User: The target is Cmr5, a CRISPR type III-B protein from Bacillota: MSTEVEGIRLGIENGRAKYAFETVDEFVSNNRQQDKRLKEYRSYVKKLPAMIQVNGLGQTLAFCFAKGDQYRELYNQIEGWVKEKQPELLTRYSEANEMEFVQIVVSMNSNDYRIVSREVLALLDWMRRFADGLIRDQKSPDKFIDTQG
The starting minibinder is: LSRLLKFFKNVFKDSEDELAKLLFKKLNELEKEYNDSGSSEDAEEDLEDFLKIAKEVYEEIKNQ

Here is the predicted structure of the unmutated complex.
Amino acid sequence: MSTEVEGIRLGIENGRAKYAFETVDEFVSNNRQQDKRLKEYRSYVKKLPAMIQVNGLGQTLAFCFAKGDQYRELYNQIEGWVKEKQPELLTRYSEANEMEFVQIVVSMNSNDYRIVSREVLALLDWMRRFADGLIRDQKSPDKFIDTQG
Amino acid sequence: LSRLLKFFKNVFKDSEDELAKLLFKKLNELEKEYNDSGSSEDAEEDLEDFLKIAKEVYEEIKNQ
């Protein structure tokens, strides 16, 4: 009875990995021929966890919102997850007015802010893994001769 | 390549999990691109890169 082969439970983290795969895969599929955009996205998603840890979630979201391009894409993807995971939390702080996601986050009390920050960091951990595997370093590098450094 | 592809297709095909269904769908898409391209090097690399993700997801869940 305990000799069973274990099943696979890929959604154990309440759908976080599923959302991360869907949202990264959708971005990649919509930008298949735009190699620079794909590489920027992958680079930016890898930077966000450190930015959050150094500057806080609110300041990082404000930066992404204002910067545009792939940073705004990441902002929108993070917002989508928080809306799916914590819809009542967002409603609590924005009930009277239509507010941008970053405005809602910076209005949160310390406990709710901490909860959202942990949730966003956990999401980004999966997103950067999927970005690494779905966005190739194609075309590339003949050796160490070219660019990059 | 063929053995890893078959293994993960079987692993994800039988799962009721929504993520596993998405990974299965993506594997089939990449396999189709590989076959349609006549086994091009680019399509093979795409498939290999995704199989690394499949392995990471499998190991992560298996170790929980």
């Amino acid at each position: 009875m305990s000799t069973e082969v274990e099943g696979i439970r890929l959604g154990i983290e309440n759908g976080r990995a599923k959302y991360a795969f869907e949202t990264v895969d959708e971005f990649v599929s919509n930008n298949r021929q735009q190699d620079k955009r794909l590489k920027e996205y992958r680079s930016y998603v890898k930077k966000l966890p450190a930015m959050i840890q150094v500057n806080g979630l609110g300041q990082t979201l404000a930066f992404c919102f204002a910067k545009g391009d792939q940073y705004r894409e990441l902002y929108n993807q993070i917002e989508g997850w928080v809306k799916e995971k914590q819809p009542e939390l967002l409603t609590r702080y924005s009930e009277a007015n239509e507010m941008e996601f970053v405005q809602i986050v910076v209005s949160m009390n310390s406990n709710d802010y901490r909860i959202v920050s942990r949730e966003v960091l956990a999401l980004l951990d999966w997103m950067r893994r999927f970005a690494d595997g779905l966005i190739r370093d194609q075309k590339s590098p003949d050796k160490f001769i070219d660019t990059q450094g | 390549l063929s053995r890893l592809l078959k293994f993960f297709k079987n692993v994800f095909k039988d799962s009721e999990d929504e993520l596993a269904k998405l990974l299965f769908k993506k594997l089939n898409e990449l396999e189709k691109e590989y076959n349609d391209s006549g086994s091009s090097e680019d399509a093979e690399e795409d498939l290999e890169d995704f199989l690394k993700i499949a392995k990471e997801v499998y190991e992560e869940i298996k170790n929980q």
Where do they meet?

Reply: The structures and binding changes here are a computer model's predictions, not observations. The binder's second and third helices cover a hydrophobic patch formed by target Phe21, Phe130 and Leu134. Around it lie the target's Leu10 loop, its Gly133 to Asp137 stretch, and charged residues including Asp25, Arg32 and Arg136. The starting binder is our first reference, and any variant that scores above the reference replaces it.

User: What does Phe12Lys/Leu19Asn do to the binder?

Reply: It is predicted to be severely damaging, and no reliable binding arrangement emerges. Binder Leu19, in the second helix, rests on target Ala17, Lys18 and Phe21, while Phe12, in the first, has no stable target contact. Both become polar, which could weaken the interface or the binder's own core, but their effects cannot be separated.

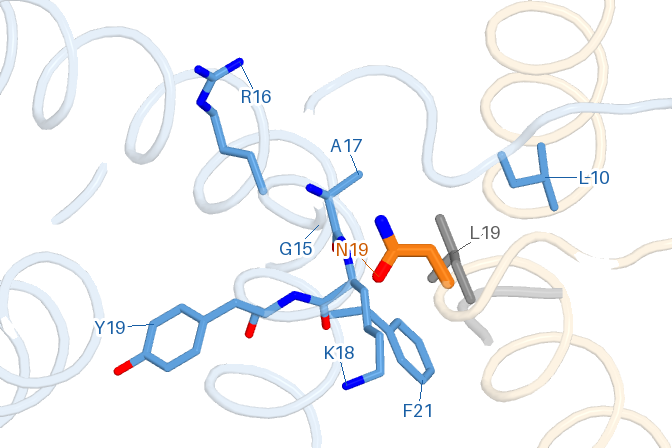
Leu19Asn overlaid near target Ala17, Lys18 and Phe21, with the old side chain gray, the new one orange and target residues blue. Dashes in these pictures mark polar contacts in a single prediction; only those that persist from model to model count as bonds in the text.

User: And Asp49Asn, in the third helix?

Reply: This variant scores above the start and becomes the reference. Binder Asp49 only grazes target Gly133 and Arg136, whereas Asn49 settles against Gly133, and neighboring binder Phe50 gains a backbone hydrogen bond to that glycine. A neutral amide probably sits more comfortably than a carboxylate beside backbone carbonyls. The gain comes despite binder Asp17 and Ile61 losing their packing against target Leu10.

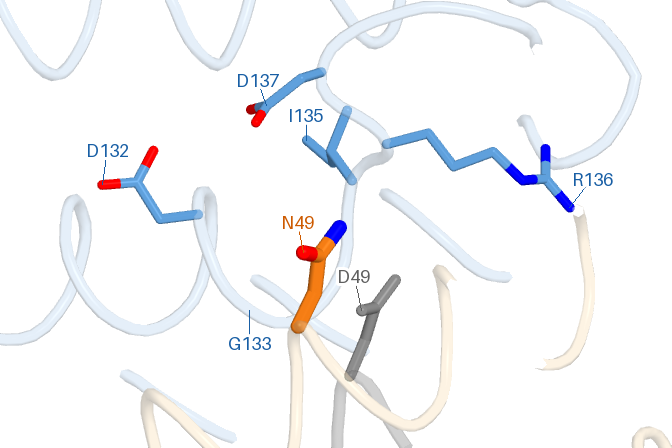
Asp49Asn beside target Gly133 and Arg136.

User: What about Leu23Phe/Glu45Gln?

Reply: The predicted effect is positive, so both mutations enter the reference. In the second helix, binder Leu23 touches target Phe21, and the larger Phe23 reaches Phe130 as well. In the third, Gln45 keeps the contact Glu45 makes with target Arg136 without placing a negative charge near target Asp137. Fuller aromatic packing and less repulsion are both plausible contributors.

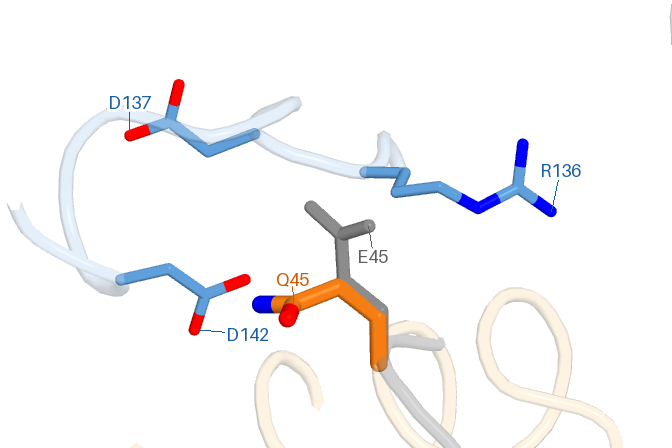
Glu45Gln overlaid near target Arg136 and Asp137.

User: Does Gln64Lys matter?

Reply: It is predicted to be tolerated, with no clear gain, so the reference stands. The binder's last residue only brushes target Ile12 as glutamine and has no lasting contact as lysine, so little seems to depend on it.

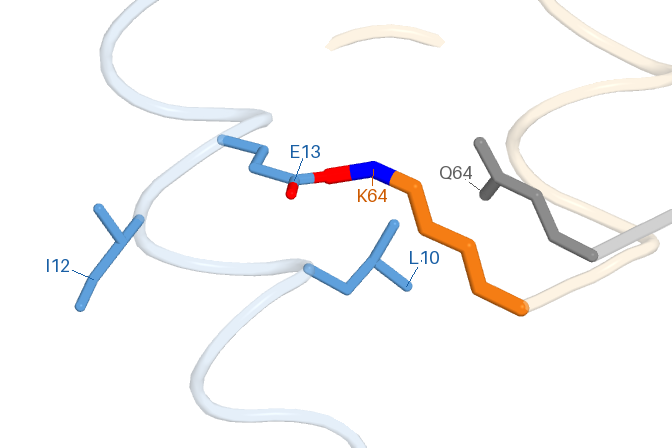
Gln64Lys near target Leu10, Ile12 and Glu13.

User: How does Asp42Glu/Asn49Gln fare?

Reply: The pair is predicted to be advantageous and is carried forward. Both third-helix side chains grow by one carbon. Binder Gln49 keeps the contact with target Gly133, adds one with Arg136, and hydrogen bonds to the backbone of Asp132, Ile135 and Asp137. Binder Glu42 still leans on target Arg136 but lacks the salt bridge that Asp42 forms. The new hydrogen bonds are a tempting explanation, though this variant cannot divide the credit.

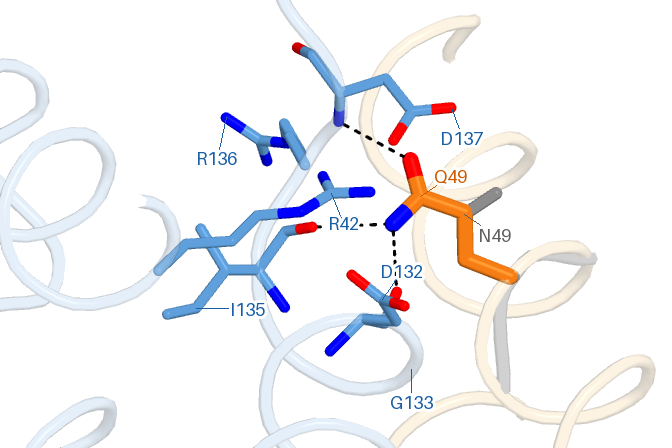
Asn49Gln overlaid near target Asp132, Ile135 and Asp137.

User: What happens with Gln49Asn/Val57Ile?

Reply: It scores level with the reference, which stays. Binder Asn49 retains target Gly133 and a hydrogen bond to the Ile135 backbone. Further along the helix, Val57 touches target Trp126, and Ile57 adds Phe130. Binder Glu18 also loses its salt bridge to target Lys18. These changes may offset one another or may each matter little.

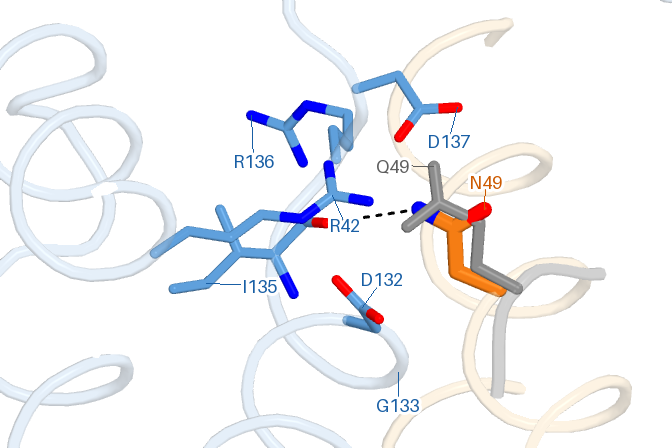
Gln49Asn beside target Gly133 and Ile135.

User: And Asp46Arg?

Reply: The predicted effect is negative. Binder Asp46, in the third helix, forms a salt bridge with target Arg136. Arg46 touches both that residue and target Arg32, crowding positive charges together. Binder Glu42 picks up a bridge to Arg136, but apparently does not compensate for the reversal.

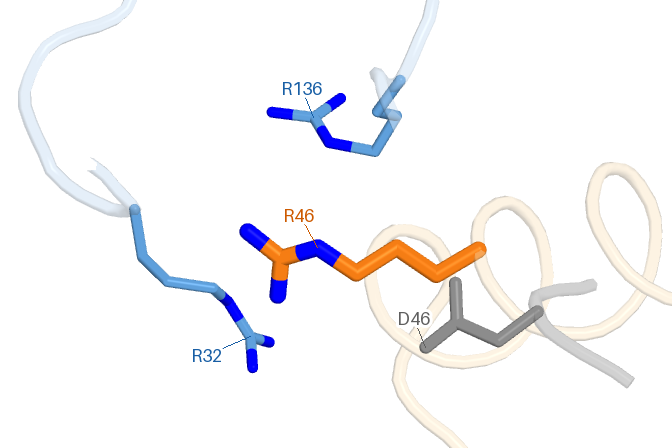
Asp46Arg near target Arg32 and Arg136.

User: What does Gln49Asn do alone?

Reply: It is predicted to be tolerated, leaving the reference unchanged. Binder Asn49 gives up target Arg136 and Asp137 but hydrogen bonds to the backbone of Asp132, Gly133 and Ile135, so either amide seems to serve. This hints that Asp42Glu contributes to the earlier paired gain, although its contacts do not show how.

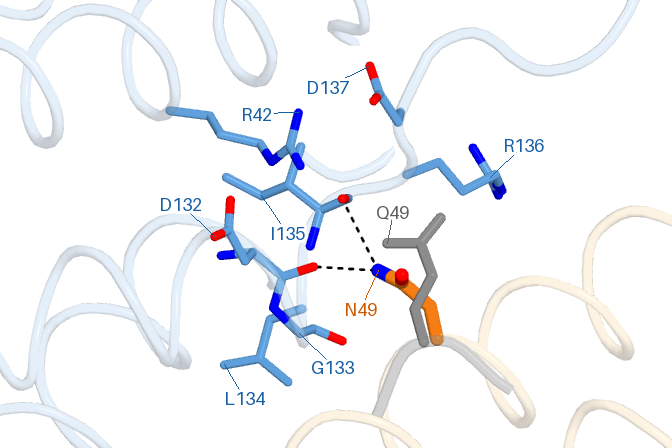
Gln49Asn among target Asp132, Gly133 and Ile135.

User: And Gln49Asn/Ile53Val?

Reply: The predicted effect is neutral, and neither mutation is kept. Binder Asn49 still bonds to the backbone of target Asp132 and Ile135. One turn along, the smaller Val53 loses the contact Ile53 has with target Asp132 but retains Phe130 and Gly133, which may be the packing that counts. The salt bridge from binder Glu18 to target Lys18 again disappears without evident cost.

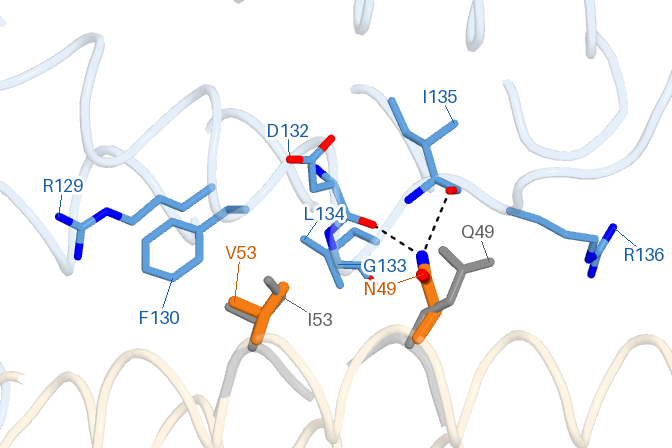
Gln49Asn/Ile53Val near target Phe130, Asp132, Gly133 and Ile135.

User: What about Leu22Glu?

Reply: That variant scores far below the reference. Binder Leu22, in the second helix, lies against target Phe21 and target Glu22. The new glutamate touches the same residues, but puts a negative charge beside an aromatic ring and another carboxylate. Repulsion and the cost of shedding water are the likely penalties.

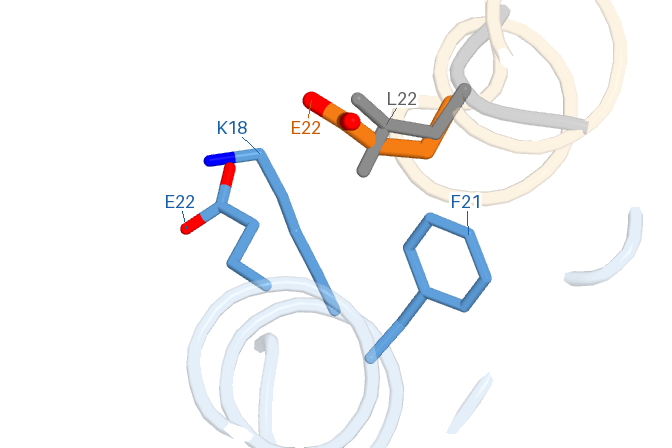
Leu22Glu near target Lys18, Phe21 and Glu22.

User: How does Asp46Arg/Gln49Asn compare?

Reply: It is predicted to be damaging. Binder Arg46 again replaces the salt bridge to target Arg136 with a positive charge near Arg32 and Arg136, while Asn49 keeps backbone bonds to target Asp132 and Ile135. Given how each mutation behaves alone, the arginine is the probable cause.

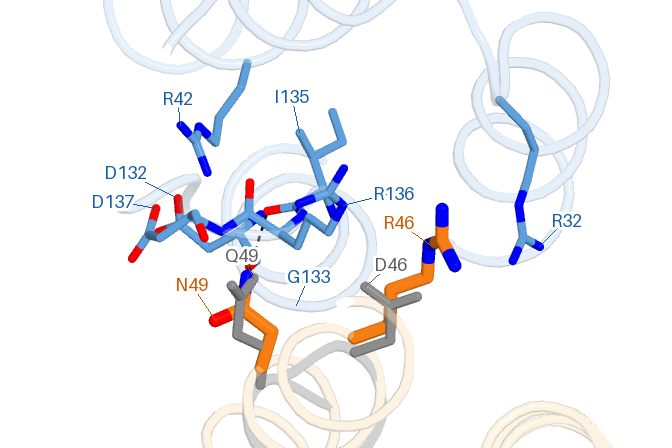
Asp46Arg/Gln49Asn near target Arg32, Asp132, Ile135 and Arg136.

User: What does Phe23Tyr do?

Reply: The predicted effect is strongly negative. In the reference, binder Phe23 nestles among target Leu10, Phe21 and Phe130, whereas Tyr23 merely skims Phe21. This nonpolar pocket probably offers neither room nor a hydrogen-bond partner for the added hydroxyl. A new salt bridge from binder Glu56 to target Arg129 does not rescue the variant.

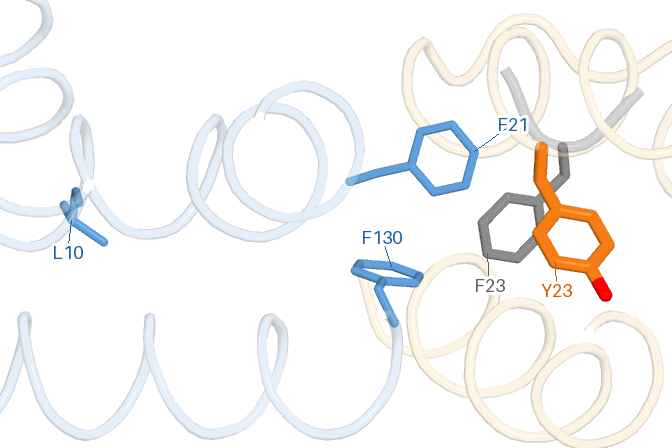
Phe23Tyr among target Leu10, Phe21 and Phe130.

User: And Asp17Trp/Glu33Trp?

Reply: It scores far below the reference, with no dependable placement on the target. Binder Asp17, in the loop before the second helix, touches target Arg9 and Leu10 and hydrogen bonds to the backbone of Leu10 and Gly11. Binder Glu33, near that helix's far end, pairs with target Arg32. Bulky, uncharged tryptophan is a poor substitute in either role, and either mutation could be responsible.

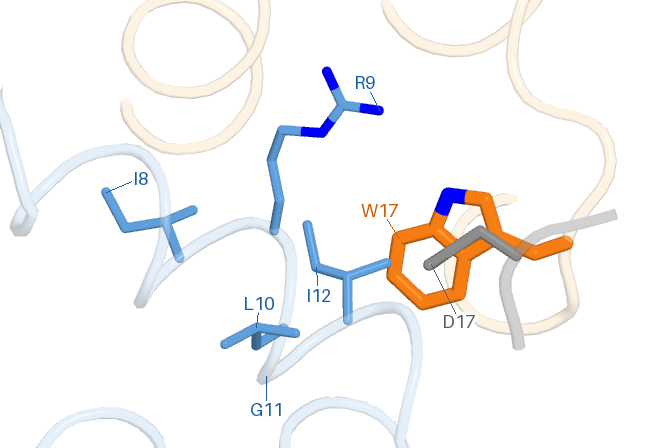
Asp17Trp beside target Arg9, Leu10 and Gly11.

User: What about Asn10Lys/Gln49Ser?

Reply: The pair is predicted to be damaging. Binder position 10, in the first helix, has no stable target contact before or after. Ser49 loses the backbone hydrogen bonds of Gln49 and scarcely reaches target Asp132 and Gly133. The binder also shifts, and its Val57 leaves target Trp126. Serine may be too short, though an indirect effect of the lysine remains possible.

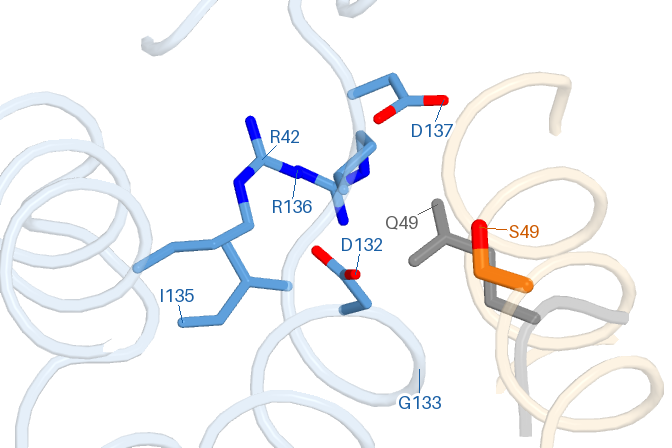
Gln49Ser near target Asp132 and Gly133.

User: How does Lys26Arg/Glu42Arg fare?

Reply: Its predicted effect is large and negative. Binder Lys26, in the second helix, lies across target Phe21 and Leu134 and forms a salt bridge with Asp25. Arg26 has the same charge but hardly meets any of them. Binder Arg42 brings positive charge close to target Arg136, and the bridge from binder Glu33 to target Arg32 is among the other losses. Poor fit and repulsion may both contribute.

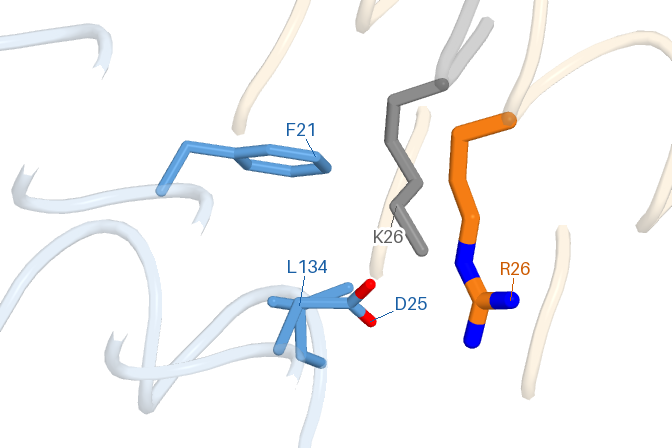
Lys26Arg near target Phe21, Asp25 and Leu134.

User: And Phe23Asp?

Reply: It is predicted to be highly damaging, leaving no trustworthy model of the complex. The binder loses the ring that contacts target Leu10, Phe21 and Phe130, and a short, charged aspartate would be costly to bury there. Together with the tyrosine result, this suggests the pocket needs a wholly nonpolar side chain.

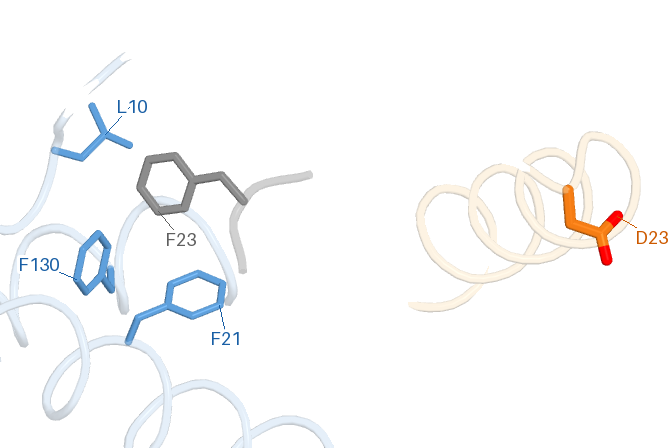
Phe23Asp overlaid near target Leu10, Phe21 and Phe130.

User: What happens with Glu42Phe/Glu56Asp?

Reply: This variant scores below the reference. Binder Phe42 keeps the contact with target Arg136 and adds Ser140, while position 56, later in the third helix, only grazes target Arg129 with either acid. The contacts do not explain the drop, although removing a negative charge near Arg136 might.

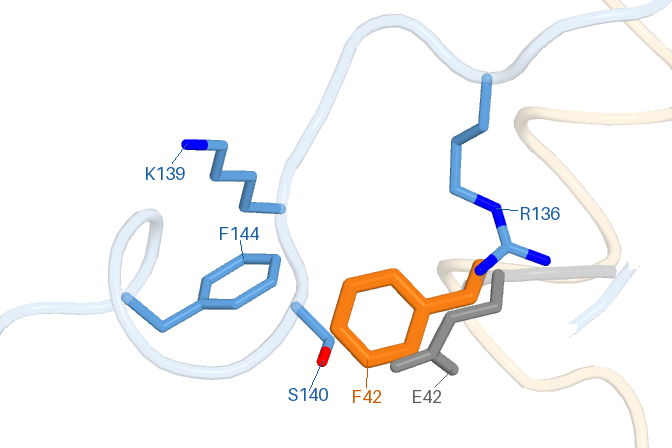
Glu42Phe near target Arg136 and Ser140.

User: And Phe7Glu/Gln45Trp?

Reply: The predicted effect is negative. Binder Trp45 trades the contact Gln45 has with target Arg136 for Asp137 and Pro141. The binder shifts, and its Gln49 loses both Arg136 and the bond to the Asp137 backbone. Binder position 7 has no stable target contact either way, but a charge there could disturb the first helix's packing, so the blame is unresolved.

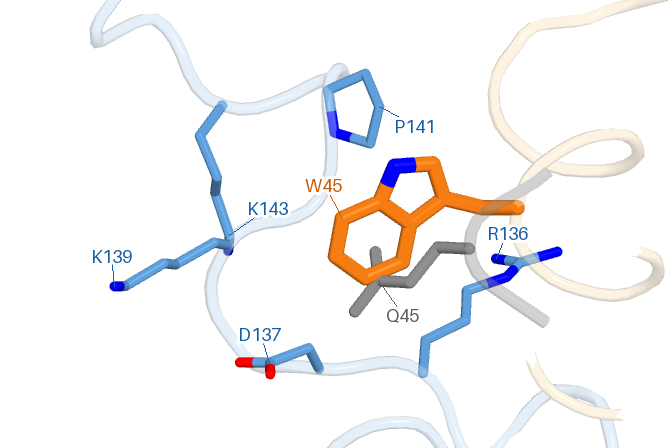
Gln45Trp near target Arg136, Asp137 and Pro141.

User: What about Val11Glu/Gln45Lys?

Reply: It is predicted to be tolerated but no better, so the reference stays. Binder Glu11, in the first helix, loses the valine's contact with target Ile8, and Lys45 no longer touches target Arg136. The backbone bond from binder Phe50 to target Gly133 goes too. New salt bridges, from binder Glu42 and Glu56 to target Arg136 and Arg129 respectively, may compensate.

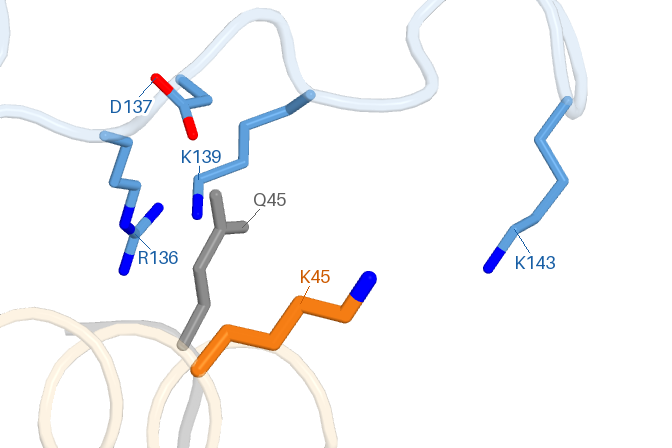
Gln45Lys near target Arg136 and Asp137.

User: Which design comes out best overall?

Reply: The reference carrying Leu23Phe/Asp42Glu/Glu45Gln/Asp49Gln scores far above the start, with a confidently predicted interface. Its sequence is: LSRLLKFFKNVFKDSEDELAKLFFKKLNELEKEYNDSGSSEEAEQDLEQFLKIAKEVYEEIKNQ

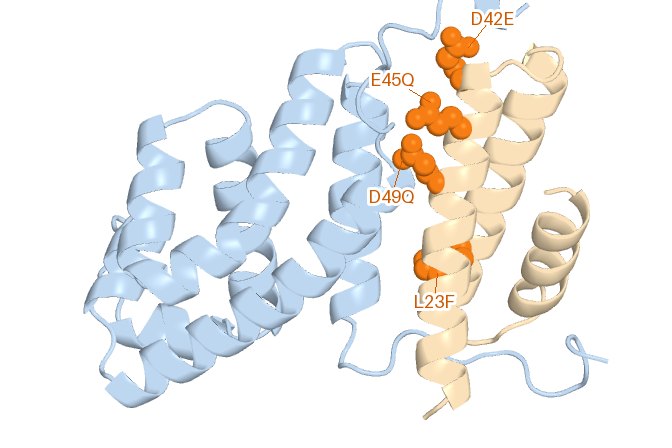
The final complex, with the target pale blue, the binder pale orange and side chains that differ from the start as orange spheres.

User: So what does this target want from a binder?

Reply: The predictions favor a nonpolar center over target Leu10, Phe21, Phe130 and Leu134, supplied by binder Leu19, Leu22, Phe23, Phe50 and Ile53. Phenylalanine suits position 23, while valine is tolerated at 53 and isoleucine at 57.

Around that center, they favor a neutral amide at binder position 49, either asparagine or glutamine, to hydrogen bond with the target backbone near Gly133. Target Arg136 is best met by Asp46 and, less certainly, Glu42. Binder Asp17 at the Leu10 loop, Lys26 at target Asp25 and Glu33 at target Arg32 also look worth keeping, though they are only changed in pairs. Positions 11 and 64 appear more forgiving.

The predictions argue against an acid at binder position 22 or 23, a hydroxyl on the ring at 23, and arginine at 46. Paired mutations also suggest caution with a polar residue at 19, serine at 49, and arginine or bulky aromatics at 42.